User: The target is MalR, a putative regulatory protein from Fusobacterium mortiferum, possibly just one domain of it.

Target sequence: MIDLERKNKYKCSIEYTLSFMGGKWKPIILWHLGTEGIHRYGELKRKLDGITHKMLAQQLKELADDNLIIRKEYPQVPPKVEYSITEKGMGLMEILNLMHKWGQEN

Starting minibinder, 65 residues: ESKIEKKFKENRKFYKEFFKFLREYGGEFDDEDKELQAKTQYYSVQGDFELARKYFKKLKKRFEQ

Here is the predicted structure of the unmutated complex.
Amino acid sequence: MIDLERKNKYKCSIEYTLSFMGGKWKPIILWHLGTEGIHRYGELKRKLDGITHKMLAQQLKELADDNLIIRKEYPQVPPKVEYSITEKGMGLMEILNLMHKWGQEN
Amino acid sequence: ESKIEKKFKENRKFYKEFFKFLREYGGEFDDEDKELQAKTQYYSVQGDFELARKYFKKLKKRFEQ
């Protein structure tokens, strides 16, 4: 379901898209989860060189709040927390793949 | 219905099936299942849905009775 109130805040549809996946870290997080599957928090942090714990936690929360990823906690000892991309989030992967290809060629 | 529209419907059906499977079984995945999931996703991102479906089929077989 499209959030028309949120969408109508933007004159440009690219701005609307960037409200979901813009910034330094969100595209990179989505790329890893979309192409490489499920990750634990530590696996993501190790792949995102230079990100702080506070920043990664905030980025993941925002992505989850937008229904682009799912955070799942498993009741075991010690607790296992996993992150995975949603079907909605996979819808952004064609865009990210084109960004990836441009980066490879330039 | 154009060739492009048929392809879009098939890709959308693939993702619906795949994510339904992940919701049902994802909590039970071992390392090999996660690798098959990753390959399925990787090739779907590359647009190779034939290969993506191949890996998805292998993944599904691991959960058949």

Where does the binder sit?

Expert: Its first helix lies against target I85, T86, E87 and M90. Its second runs along the target stretch from W31 to I38, also reaching E82, M93 and N97. All structures and changes in binding here are computed, not measured. Each design makes swaps in the baseline, the best binder so far.

User: Suppose the binder gets Y to L at position 15 and G to Y at position 26. Y15 rests on target M90, while G26, in a loop, has no steady partner. What happens to binding?

Expert: Predicted binding decreases. L15 loses target M90, although binder V45 picks it up and Y26 meets target K72. Leucine may be too short to replace the ring, but either swap could be responsible.

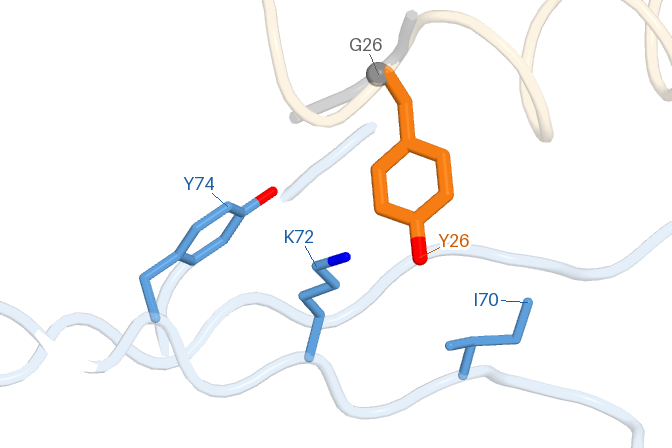
G to Y at position 26 near target I70, K72 and Y74, with the old side chain gray, the new one orange and target residues blue. In every panel, a dashed line is a polar contact in that particular model; the text counts only contacts that most of the models share.

User: Is it predicted to bind better with only G to Y at position 26, replacing that unengaged glycine?

Expert: No, it is predicted to bind worse, and no reliable pose emerges. The loop may need glycine's flexibility in this setting.

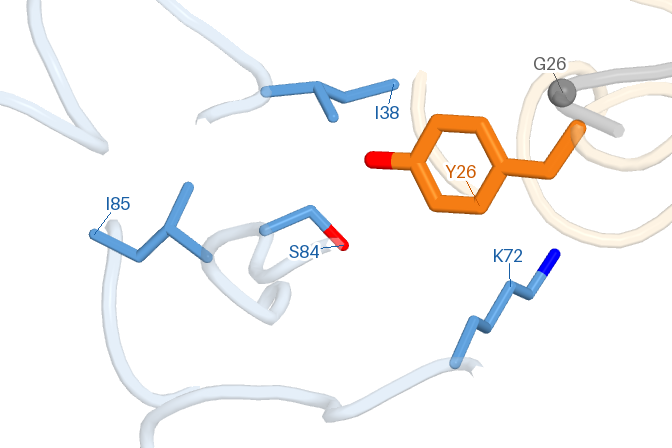
G to Y at position 26, with target I38, K72, S84 and I85.

User: Binder K34 forms a salt bridge with target E82 near the like-charged K80, Q37 touches target I38, and A38 touches target E36. Are K to Y at position 34, Q to W at position 37 and A to K at position 38 expected to increase affinity?

Expert: No, a large decrease is expected. The binder's placement is uncertain, but losing the salt bridge while adding bulk along the second helix is a plausible cause.

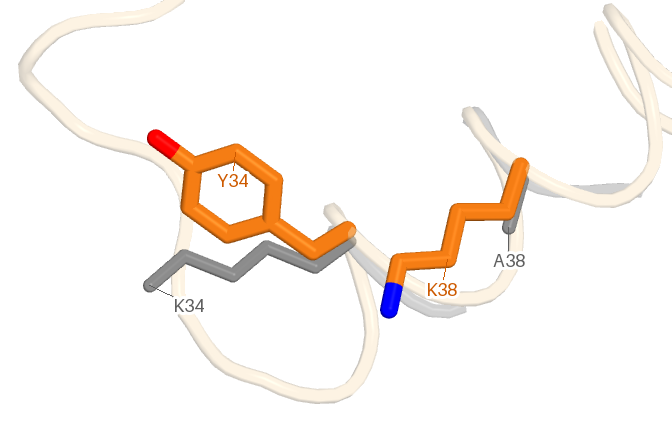
K to Y at position 34 and A to K at position 38, with the old binder laid onto the new pose.

User: Take Q to W at position 37 with Q to I at position 41. Q37 lies against target I38, and Q41 hydrogen-bonds to the backbone of target L33 and G34. Is modelled binding stronger or weaker?

Expert: Much weaker in the prediction, with no dependable pose. Isoleucine's side chain cannot make those hydrogen bonds, which may matter, though tryptophan could also crowd the site.

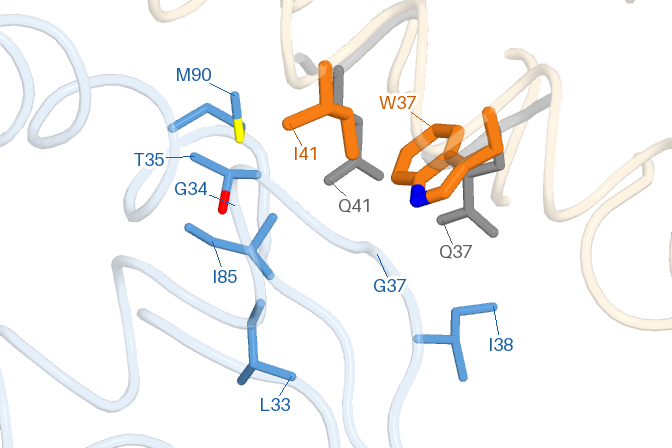
Q to I at position 41 and Q to W at position 37, near target L33, G34 and I38.

User: Do Y to R at position 15, Q to V at position 37 and Q to R at position 41 reduce computed binding? The old residues meet target M90, I38 and the backbone of L33 and G34, respectively.

Expert: Yes, they sharply reduce predicted binding. The new contacts are unclear, but arginine probably fits poorly against a methionine or in glutamine's spot beside the backbone.

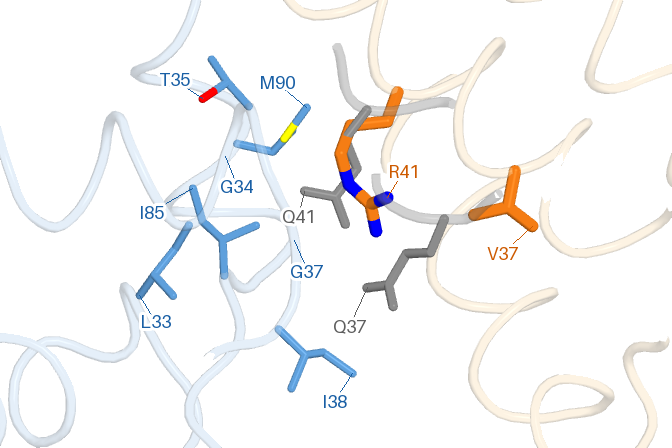
Q to R at position 41 and Q to V at position 37, near target L33, G34 and I38.

User: Binder F19 nestles against target I85, T86, E87 and M90, and Q41 holds the target backbone. What happens with F to H at position 19 and Q to Y at position 41?

Expert: Computed binding drops steeply, and the binder finds no convincing position. Histidine is more polar than phenylalanine and tyrosine bulkier than glutamine, so both helices may lose their fit.

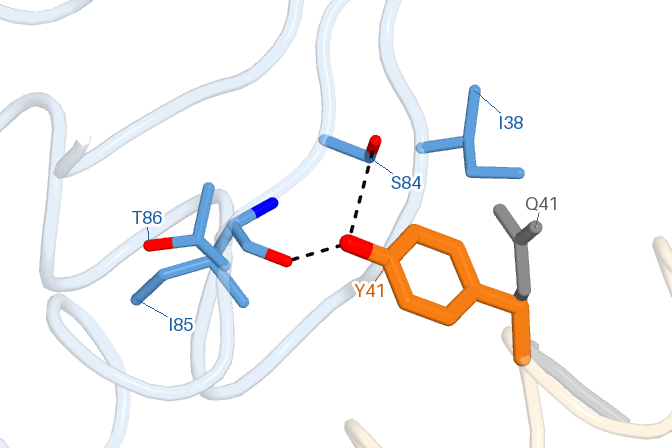
Q to Y at position 41, with the old binder laid onto the new pose, near target I38, S84, I85 and T86.

User: Is predicted binding better with A to K at position 38, Q to S at position 41 and Y to N at position 42? The originals touch target E36, the backbone of L33 and G34, and T35, in that order.

Expert: No, it is modelled as far worse, with an uncertain pose. Serine may fall short of the backbone, and asparagine offers less packing surface than tyrosine, but the swaps cannot be separated.

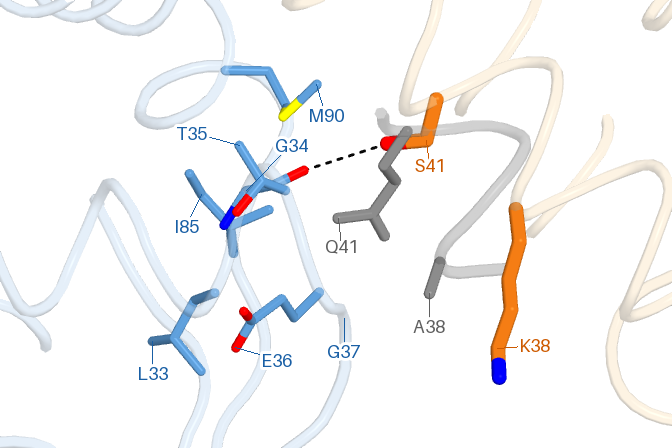
Q to S at position 41 and A to K at position 38, near target L33, G34, T35 and E36.

User: Are F to E at position 19 and V to M at position 45 expected to increase affinity? F19 covers the patch around target M90. V45 sits against target W31, T35, M93 and N97, its backbone hydrogen-bonding to that asparagine.

Expert: No, a large decrease is expected, so the starting design remains the baseline. No trustworthy pose emerges. Glutamate would bring negative charge to a partly greasy patch beside target E87, and methionine may overfill valine's space.

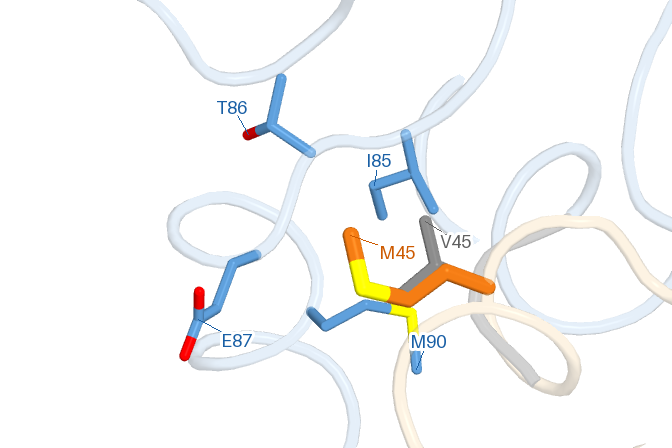
V to M at position 45, with the old binder laid onto the new pose, near target I85, T86, E87 and M90.

User: Consider K to R at position 16, G to Y at position 26 and E to K at position 28. K16 grazes target E87, and the other two have no lasting contact. Is computed binding stronger or weaker?

Expert: Stronger, by prediction, and this becomes the baseline. Y26 lies against target I38 and S84 and hydrogen-bonds to the serine. R16 still only grazes target E87, and K28 has no steady partner. Since the tyrosine alone fares worse, one or both companions probably help, perhaps by changing the loop's shape or the binder's charge.

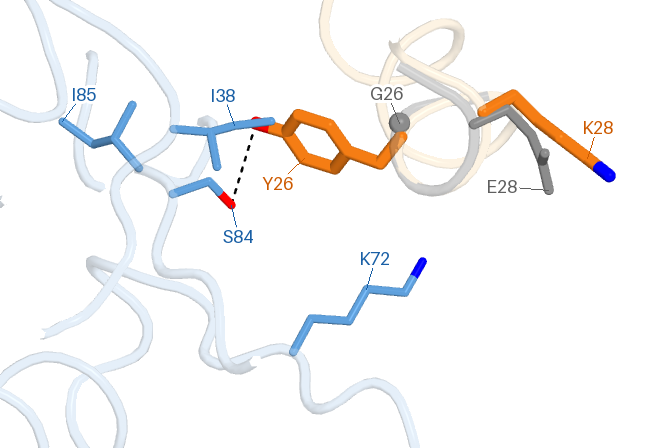
G to Y at position 26 and E to K at position 28, with target I38, K72, S84 and I85.

User: Do R to K at position 16, Y to G at position 26 and Q to R at position 37 reduce modelled binding? R16 brushes target E87, Y26 engages target I38 and S84, and Q37 also touches that isoleucine.

Expert: Yes, predicted binding falls greatly. The pose is unreliable, but removing the tyrosine and introducing a charge may leave target I38 poorly covered.

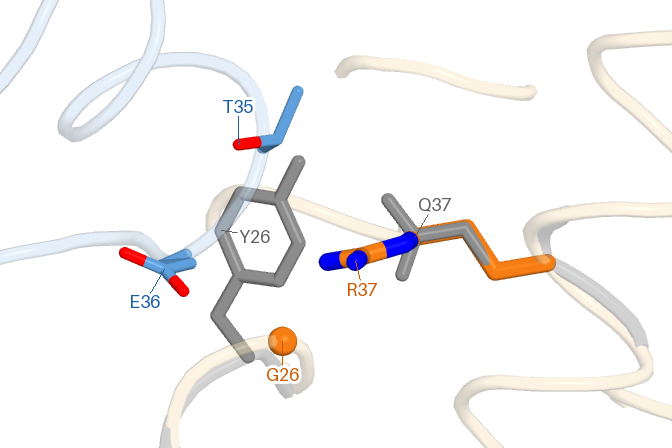
Y to G at position 26 and Q to R at position 37, with the old binder laid onto the new pose, near target T35 and E36.

User: Binder A38 rests on target E36, and Q46 hydrogen-bonds to target N97. What happens with A to K at position 38 and Q to K at position 46?

Expert: Modelled binding decreases sharply, leaving no clear placement. Lysine beside a target glutamate sounds attractive, yet every design carrying K38 fares far worse. That spot may only have room for something small, although this swap never appears alone.

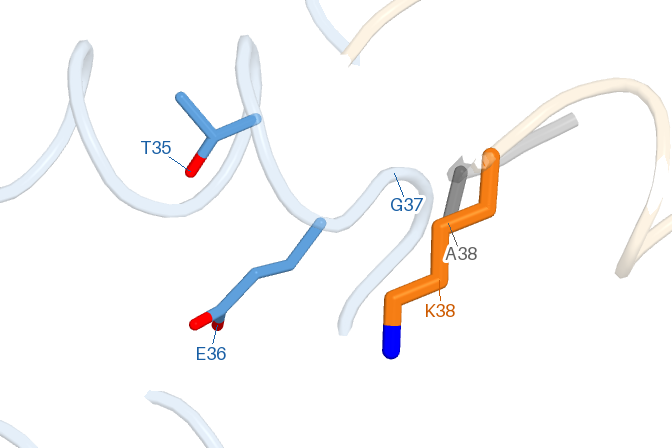
A to K at position 38, near target T35, E36 and G37.

User: Is it expected to bind better with T to I at position 40 and Q to M at position 46? T40 has no regular target contact, while Q46 has that hydrogen bond to target N97.

Expert: Yes, better in the prediction, and both swaps join the baseline. M46 settles against target W31, binder Y26 gains target K72, and I40 makes no steady contact. A flexible, nonpolar methionine suits a tryptophan ring, which may explain the gain, though isoleucine could contribute within the binder's fold.

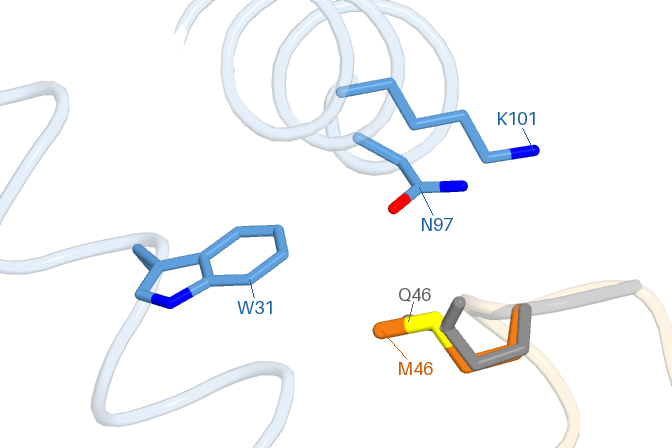
Q to M at position 46, with target W31, N97 and K101.

User: Is K to R at position 6 expected to increase affinity? Binder K6 has no stable contact with the target.

Expert: No, little change is expected, and the baseline stays. R6 keeps the charge and likewise finds no partner. Binder Y26 loses its contact with target K72, apparently at little cost.

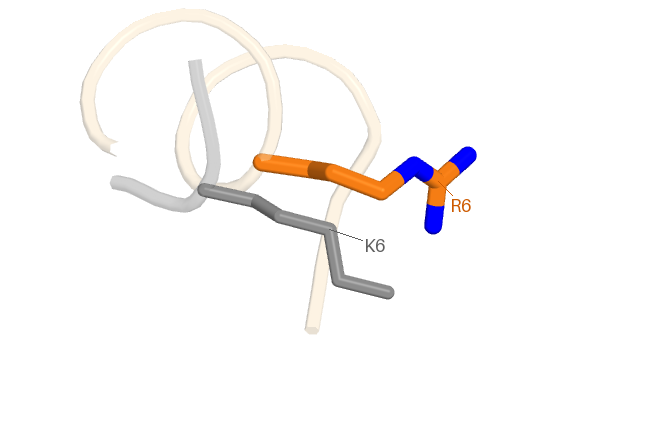
K to R at position 6 of the binder.

User: Now take K to Y at position 34 alone. In the baseline, K34 touches target I38 and pairs with target E82, close to target K80. Is predicted binding stronger or weaker?

Expert: Weaker, as computed. Y34 keeps target I38 but loses the salt bridge. Binder Q37 slips off that isoleucine, while Y26 gains a hydrogen bond to target E82. The charge pair seems to be worth more than relief from the nearby like charge.

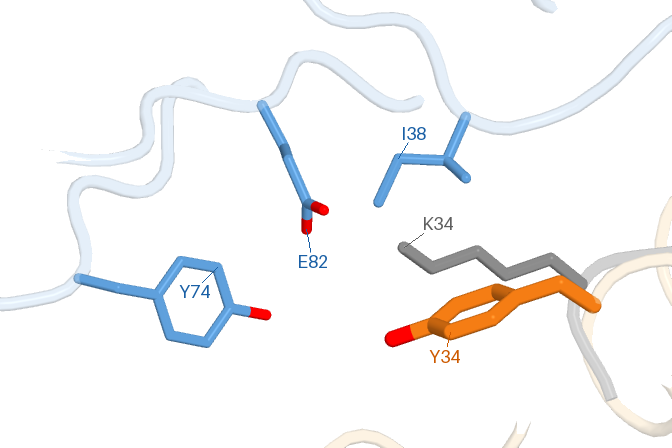
K to Y at position 34, with target I38, Y74 and E82.

User: Do F to Y at position 19 and Y to F at position 26 reduce computed binding? F19 lies on target I85, T86, E87 and M90, and Y26 leans on target K72.

Expert: Yes, they reduce predicted binding. Both rings keep those partners, Y19 adds a hydrogen bond to the target I85 backbone, and binder K7, F8 and N11 engage target E94. However, binder Q37 and A38 lose target I38 and E36. The first helix may gain at the second's expense, so new contacts need not mean improvement.

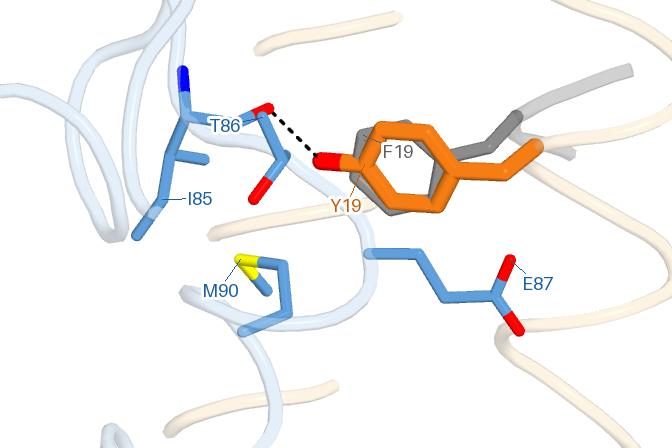
F to Y at position 19, with target I85, T86, E87 and M90.

User: What happens with Q to I at position 37, where the glutamine rests against target I38?

Expert: Predicted binding increases slightly, and the swap enters the baseline. I37 only skims target I38, while binder Q41 gains contact with target M90. A small resettling of the helix may be the reason, since packing at the swapped position does not improve.

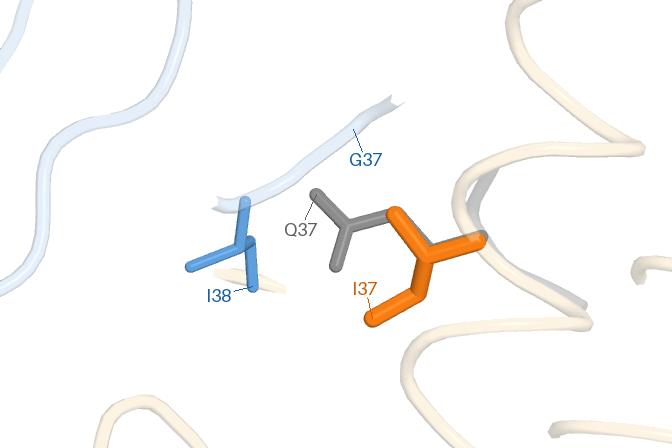
Q to I at position 37, beside target G37 and I38.

User: Is it predicted to bind better with K to Q at position 7? Binder K7 has no consistent target partner in the baseline.

Expert: No, the prediction is about the same, so K7 stays. Q7 also makes no steady contact, suggesting that this charge matters little here.

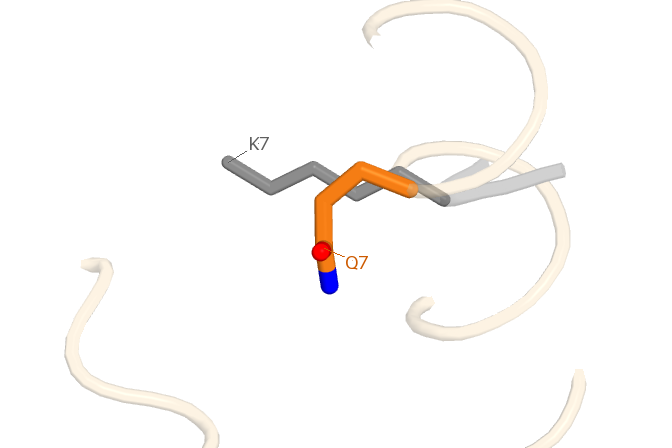
K to Q at position 7 of the binder.

User: Is F to Y at position 18 expected to raise affinity? Binder F18 has no sustained contact with the target.

Expert: No real change is expected, and the swap is not kept. Y18 stays unengaged too. Binder K34 and I37 settle against target I38, while K34 also nears the like-charged target R40, effects that may be minor or may cancel.

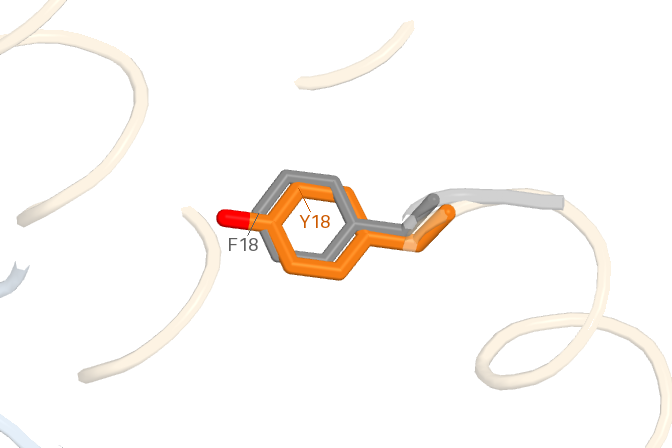
F to Y at position 18 of the binder.

User: Which design is best overall?

Expert: The baseline carrying R16, Y26, K28, I37, I40 and M46. It is predicted to bind far better than the start, with moderate confidence in its interface.

Final sequence: ESKIEKKFKENRKFYREFFKFLREYYGKFDDEDKELIAKIQYYSVMGDFELARKYFKKLKKRFEQ

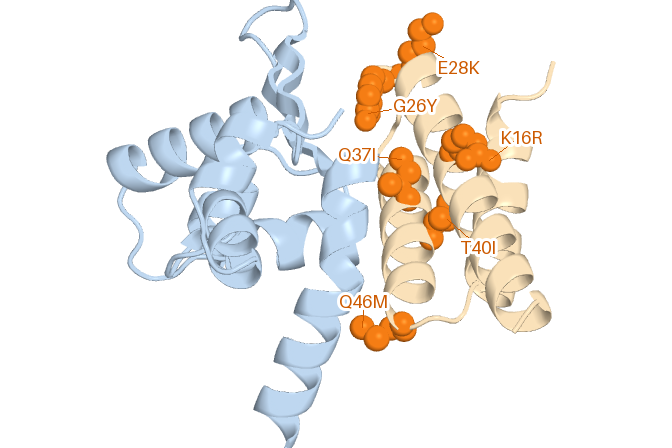
The final complex, with the target pale blue, the binder pale orange and side chains that differ from the start as orange spheres.

User: What does this target want from a binder?

Expert: The predictions favor aromatic rings on the first helix, with Y15 on target M90 and F19 across target I85, T86, E87 and M90. On the second helix, they favor a positive K34 for target E82, a small A38 against target E36, and Q41 hydrogen-bonding to the backbone of target L33 and G34. Isoleucine at position 37 has a slight edge over glutamine. Further along, aromatic Y42 covers target T35, compact V45 fits against target T35, M93 and N97, and nonpolar M46 meets target W31 and N97.

In the final design's loop, binder Y26 lies on target I70 and K72 and hydrogen-bonds to target S84, while the backbone of binder G27 bonds to target Y74. That binder tyrosine is favored only in designs that also carry R16 and K28.

The predictions argue against giving up the salt bridge at position 34. Less certainly, because the evidence comes from combined swaps, they discourage replacing Y15, F19 or Q41, putting lysine at position 38, or putting tryptophan or arginine at position 37. Mild swaps outside the interface, at positions 6, 7 and 18, offer no predicted gain.